# Editing a nanobody against a Streptomyces carrier domain

A surface that mixes exposed hydrophobic side chains with acidic ones poses a double problem: a binder must cover the former without stripping the latter of water and leaving them unpaired. The site on this Streptomyces carrier domain-containing protein was such a surface, formed by helices and a tryptophan-bearing loop. The binder was a 115-residue nanobody.

Target sequence: MTATPQASRTRPSAVEVRVPDRAALAAADHRERSSMLDTYVRQELGRLLGIPPQSVDTTGRPMNSLGIGSIAGLELQHRMEAALQVELNLQMLLLANSAAELVDCLAGQLGGDRTSHWSDSGVMA

Starting nanobody: EVQLVESGGGLVQTGDSLRLSCAASGSNILLYETAWFRQAPGKQRELVARVTSTGTTGYADFAKVRFTISRDTAKQTVYLQMSSLRPEDTAVYYCAVHKSGYDYWGQGTQVTVSS

Folding the sequences together gives this model.
Amino acid sequence: MTATPQASRTRPSAVEVRVPDRAALAAADHRERSSMLDTYVRQELGRLLGIPPQSVDTTGRPMNSLGIGSIAGLELQHRMEAALQVELNLQMLLLANSAAELVDCLAGQLGGDRTSHWSDSGVMA
Amino acid sequence: EVQLVESGGGLVQTGDSLRLSCAASGSNILLYETAWFRQAPGKQRELVARVTSTGTTGYADFAKVRFTISRDTAKQTVYLQMSSLRPEDTAVYYCAVHKSGYDYWGQGTQVTVSS
């Protein structure tokens, strides 16, 4: 059974979320990774809030002040987990003091912090 | 720049309980891996407990039964609950966070357990 390419007339309108290239994320340093993730996170938040990505305030307000309800927050978590191949926690998404802080956290996780940083320092669980 | 402040240390007796707190400025440290370390005089700093950004905990063998690392999301604070304290637990206890490729450390809080 061969997969049939699907042509869909229901394509999203103008605002589109472009998923970052995971190989490029893995190869980048922290600063480059943060820049790529900032672009991606702005697109996700812009989509969710109904505003252009460049209009998203990533520094001036906490994530939990954006009016993201539990259902929308779980959708965002799921989309980001799929796009970035990480495990996220809804509380982490909403605890960030800004979208920029969330980006910094994600950049660290994708930079190889998947393993506990201090596991080599002692006996870990 | 992250600045960490430990509190809750002091002089206690064998068998007592004590809760250490770690608060931060400049970051919500709950987004990152955080840990408690301790250093007794003349010894190397050793891990006591750590918690990942997603809440997964790990403990040194000596701490596994008697100590609990936890977090309070409302206060953005990390705790170390220490129970059944022994004189060998006497040390300076440090809070640490691993953020953006760097380790940040507090100044430490002294715990002294007398017989």

All structures and outcomes described here were predicted by a model, and none was checked by experiment. Residues are numbered sequentially along each chain, not by an antibody scheme, and belong to the binder unless marked as the target's.

At the start, CDR1 lay against the helical region, with L31 on target M92, A96, E101 and C105. Residues from CDR1, CDR3 and the framework surrounded target W118. Each trial edited the best design so far, called the template, and was compared with it.

## Trial 1: Y32→F/R50→Y/Y59→W

With Y32→F/R50→Y/Y59→W, the nanobody was more likely to bind, by the model, and it became the template. In CDR1, Y32 had hydrogen-bonded to target D104. F32, lacking the hydroxyl, packed against target E101, D104 and C105, while K99 gained a salt bridge and S100 a backbone hydrogen bond to that aspartate. In CDR2, position 50 exchanged a hydrogen bond to target S116 for packing against target S116, W118 and S119. Position 59 made no lasting contact in either form. The new pairing of target D104 may have helped, but no edit could be credited individually.

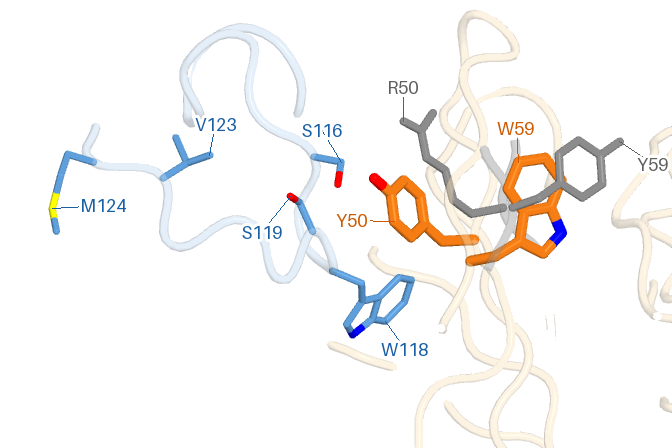
R50→Y/Y59→W near target S116, W118 and S119, with old side chains in gray, new ones in orange and target residues in blue. Each close-up shows one of several predicted models, with close polar atoms joined by dashes; the discussion ignores those that don't recur across predictions.

## Trial 2: E33→D/S53→N

The model judged E33→D/S53→N much less likely to bind. E33 in CDR1 had hydrogen-bonded to target S116 and the backbone of target H117 and W118, whereas S53 in CDR2 only grazed target M92 and Q109. The variant could not be placed reliably. The shorter aspartate may have fallen short of the loop, although N53 could also have been responsible.

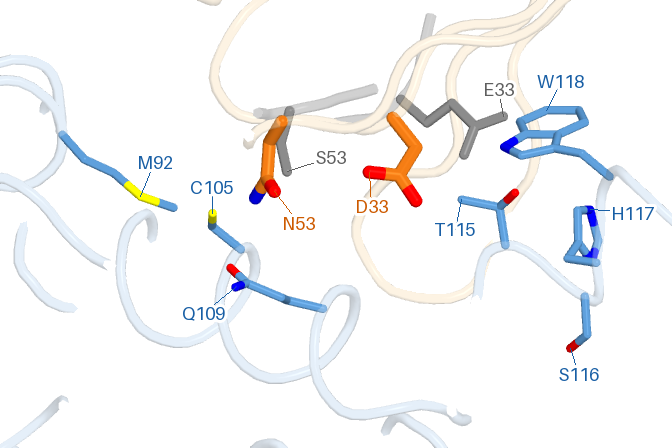
E33→D/S53→N with target M92, Q109 and S116 to W118.

## Trial 3: G26→Y

G26→Y made binding far less likely in the model and left the complex without a dependable arrangement. G26 had only brushed target N97 and E101. Glycine permits backbone angles that other residues disfavor, so tyrosine may have distorted CDR1 or simply lacked room.

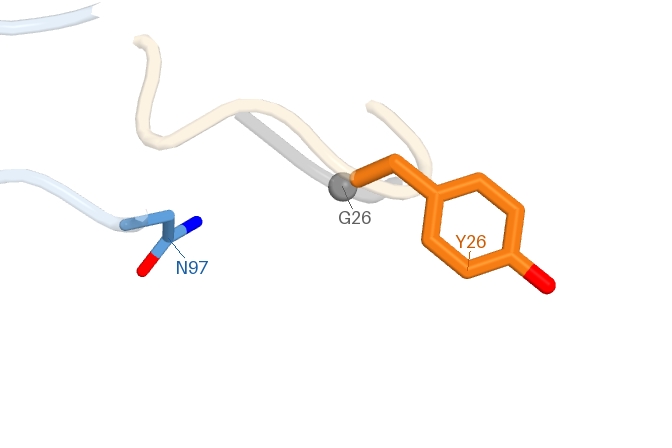
G26→Y beside target N97.

## Trial 4: N28→H/F32→N

After N28→H/F32→N, the design was much less likely to bind, by the model. N28 had hydrogen-bonded to the backbone of target L95 and, through its own backbone, to target E101. No clear binding mode remained. Replacing this small amide and removing the ring that covered target C105 could each have unsettled CDR1.

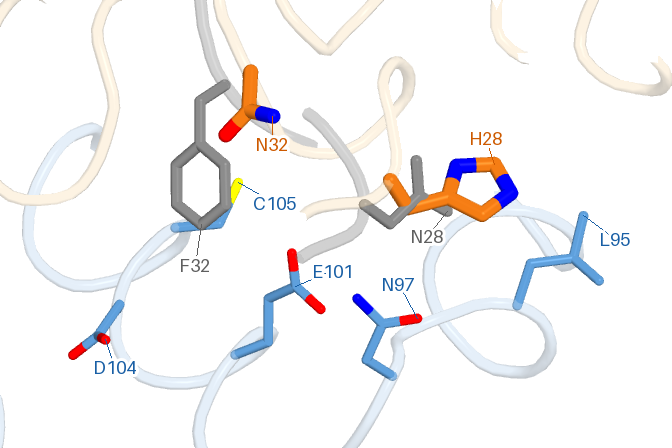
N28→H/F32→N with target L95, E101, D104 and C105.

## Trial 5: S27→H/G101→H

S27→H/G101→H sharply lowered the predicted likelihood of binding. S27 in CDR1 had hydrogen-bonded to target E101, and G101 in CDR3 lay at the edge of target H30. Both small residues became rings, and the model found no convincing placement. Crowding was plausible, but its source could not be assigned.

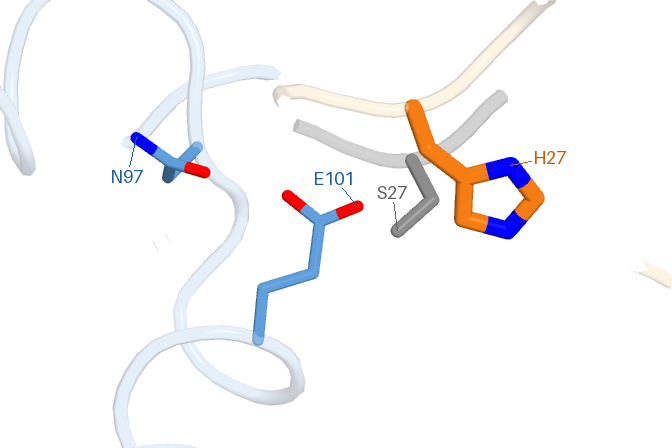
S27→H near target N97 and E101.

## Trial 6: H98→K

H98→K gave a design more likely to bind, by the model, and was carried forward. H98 in CDR3 had hydrogen-bonded to target H117 and packed against it and target W118. Lysine bonded to the backbone of target H117 instead, still resting on the tryptophan. The binder shifted: L31 reached target L95, while E33 lost its packing on target S116 and its hydrogen bonds to the loop backbone. A flexible chain with a charged tip may have suited this loop better than a rigid ring.

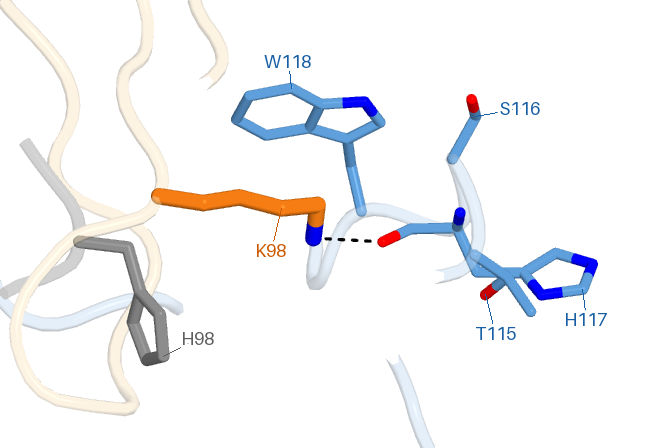
H98→K beside target H117 and W118.

## Trial 7: G101→S

Small as it was, G101→S left the design far less likely to bind in the model. In the current template, the backbone of G101 hydrogen-bonded to target H30. Serine only skimmed target H30 and A125, and L31 lost contact with target L95. This suggested that CDR3 needed glycine's compactness or flexibility here.

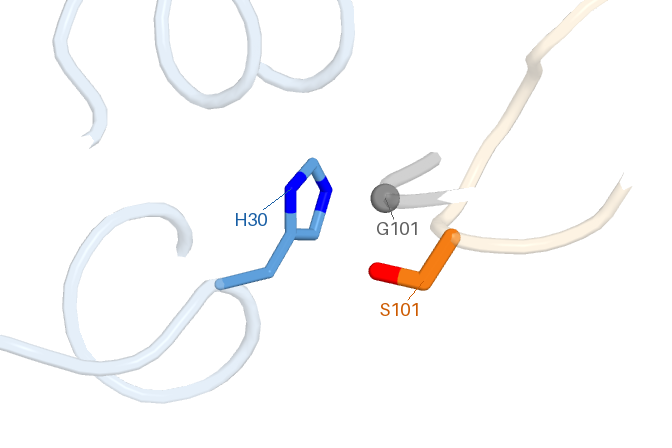
G101→S beside target H30.

## Trial 8: Y104→E

By the model, Y104→E was much less likely to bind, and its position on the target was uncertain. Y104 in CDR3 had scarcely met target V123, so lost contacts did not explain the result. The tyrosine may have supported the shape of its own loop.

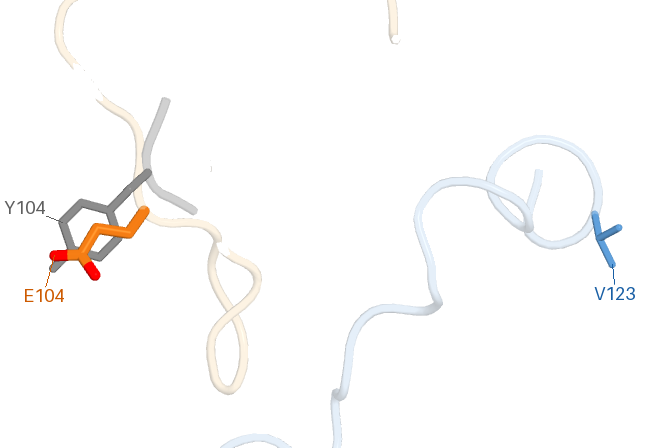
Y104→E near target V123.

## Trial 9: E33→L/Y104→V

Binding was predicted to be far less likely with E33→L/Y104→V. L33 kept the glutamate's packing on target W118 and added target T115, while V104 had no lasting contact. R45 gained a salt bridge to target D120 and W105 reached target W118, but S100 lost a hydrogen bond to target D104. The added contacts evidently did not compensate for whatever either edit cost.

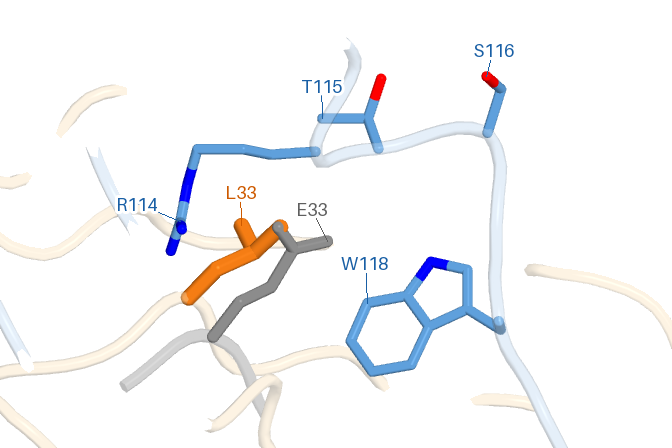
E33→L with target T115, S116 and W118.

## Trial 10: Y102→L

Y102→L was about as likely to bind as the template, by the model, and was not retained. Neither side chain at this CDR3 position contacted the target steadily, which may explain the tolerance. Elsewhere, R45 paired with target D120 and W105 met target W118 and V123, without evident benefit.

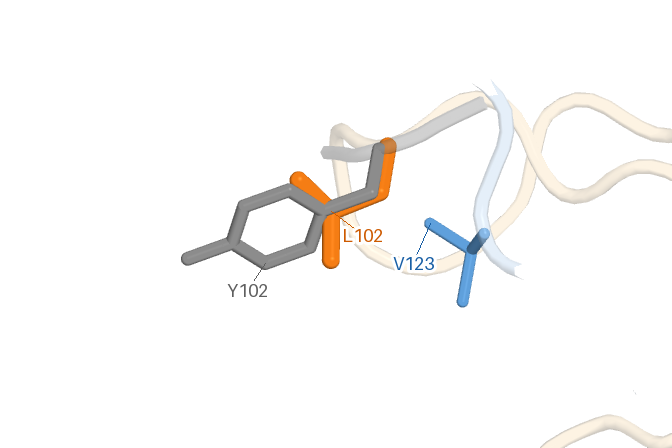
Y102→L near target V123.

## Trial 11: N28→Q/G101→L/Y104→R

The combination N28→Q/G101→L/Y104→R was much less likely to bind in the model, which produced no trustworthy complex. It lengthened the amide near target L95, added bulk beside target H30 and replaced a CDR3 ring with a charge. Positions 101 and 104 had each been sensitive alone, so the effect of Q28 remained unknown.

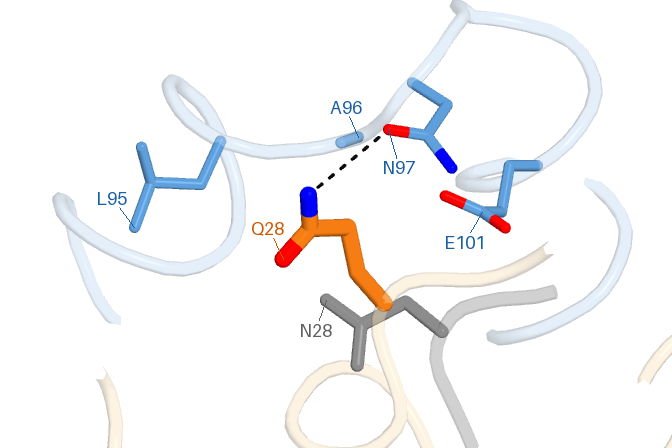
N28→Q with target L95, N97 and E101.

## Trial 12: S53→T/K98→D/Y104→W

S53→T/K98→D/Y104→W greatly reduced the modelled likelihood of binding. T53 gained a hydrogen bond to target Q109, and W104 made no steady contact. D98 packed on target H117 and W118 but lost the lysine's hydrogen bond. The binder moved, restoring the loop contacts of E33 and separating L31 from target L95. Charge reversal near an already acidic E33 may have contributed, though it was not isolated.

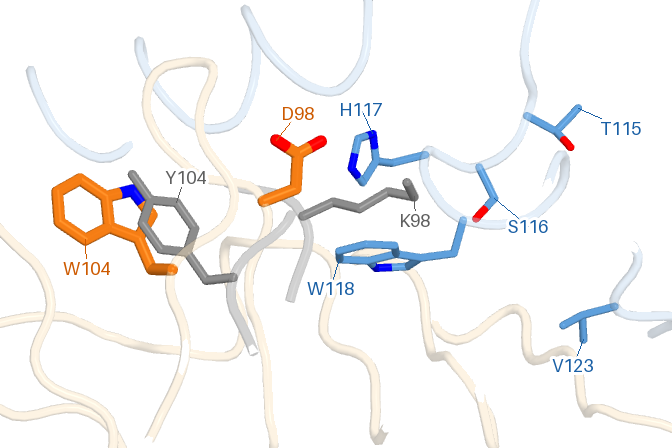
K98→D/Y104→W with target H117, W118 and V123.

## Trial 13: S27→Y/Y102→Q

The nanobody carrying S27→Y/Y102→Q was more likely to bind, by the model, and replaced the template. Position 27 gave up its hydrogen bond to target E101 for glancing contact with target N97 and E101, and Q102 stayed clear of the target. The binder shifted, and L31 left target L95. These contacts did not explain the gain, but showed that the serine's hydrogen bond was dispensable.

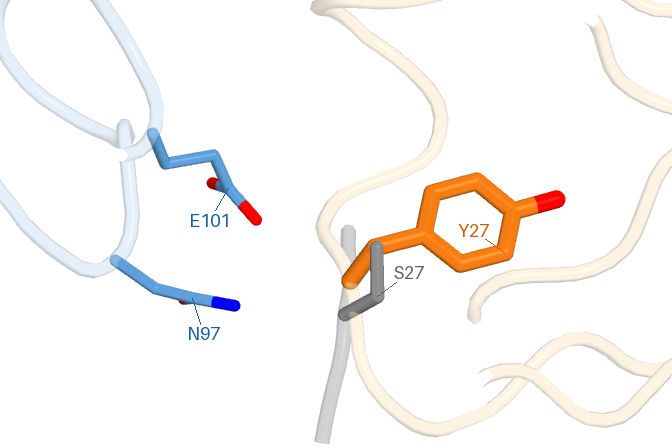
S27→Y near target N97 and E101.

## Trial 14: Y27→R/Y50→F/Y104→L

With Y27→R/Y50→F/Y104→L, the model rated binding far less likely and settled on no reliable orientation. Y27 had lightly touched target N97 and E101, Y50 had only grazed target S116, and Y104 had no regular partner. Such slight contacts offered no explanation, although the outcome again fitted a structural role for Y104.

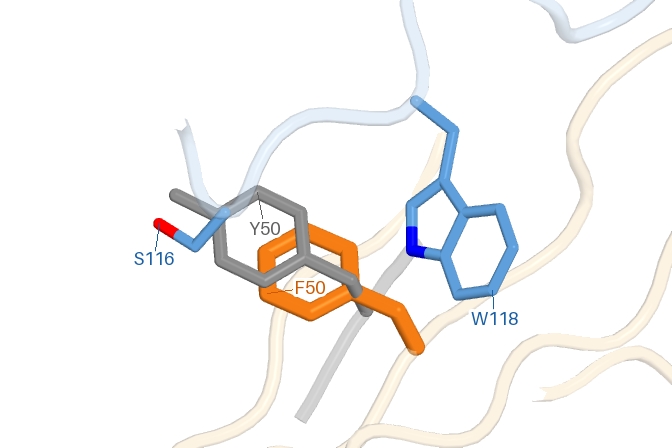
Y50→F near target S116 and W118.

## Trial 15: L31→T

L31→T made the design much less likely to bind, by the model. Threonine hydrogen-bonded to target E101 and still packed against it and target C105, but no longer reached target M92 or A96. A polar bond apparently could not replace the leucine's coverage of this hydrophobic patch.

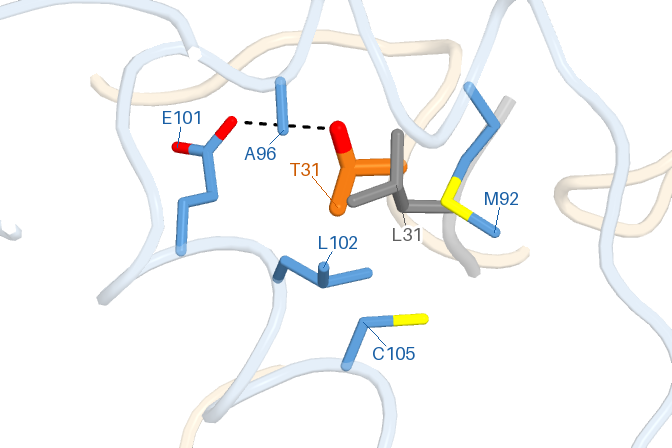
L31→T with target M92, A96, E101 and C105.

## Trial 16: N28→M/L30→I/L31→F

N28→M/L30→I/L31→F was far less likely to bind in the model. M28 packed on target N97 and E101 and kept its backbone hydrogen bond, but lost the bond to target L95. L30 had rested on target Q91 and L95, whereas I30 only brushed target M92. F31 retained the leucine's partners and added target L95. Losses at positions 28 and 30 may have outweighed this, or the ring may have fitted poorly.

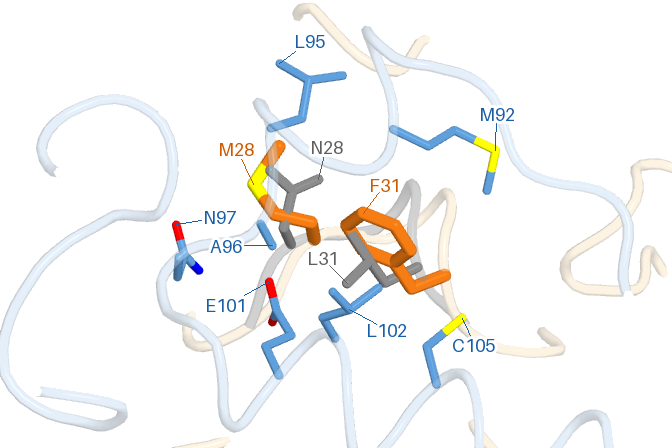
N28→M/L31→F with target M92, L95, N97, E101 and C105.

## What the predictions favor at this site

The best design came from trial 13 and carried S27→Y/Y32→F/R50→Y/Y59→W/H98→K/Y102→Q. By the model, it was much more likely to bind than the starting nanobody, and its interface was predicted with confidence.

Final nanobody: EVQLVESGGGLVQTGDSLRLSCAASGYNILLFETAWFRQAPGKQRELVAYVTSTGTTGWADFAKVRFTISRDTAKQTVYLQMSSLRPEDTAVYYCAVKKSGQDYWGQGTQVTVSS

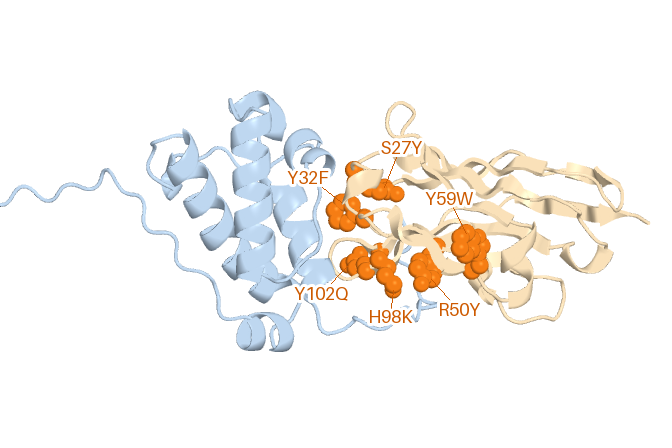
The final complex, with the target in pale blue, the binder in pale orange and side chains that differ from the start as orange spheres.

On the helical region, the predictions favored hydrophobic cover from CDR1: L30 on target Q91 and L95, L31 on target M92, A96 and C105, and F32 beside target C105. Polar partners bordered this patch, with N28 bonding to target L95 and E101, and the positive K99 and the hydroxyl-bearing S100 pairing with target D104. Target W118 was enclosed by E33, A35, F37, A96, K98 and D103, with lysine preferred to histidine at position 98.

The predictions also favored keeping glycine at positions 26 and 101 and tyrosine at 104, while position 102 tolerated varied side chains. The clearest edits to avoid were a short polar residue at 31, added bulk at those glycines and an acid at 104. Added contacts alone were a poor guide, since several designs gained them yet were predicted to be less likely to bind.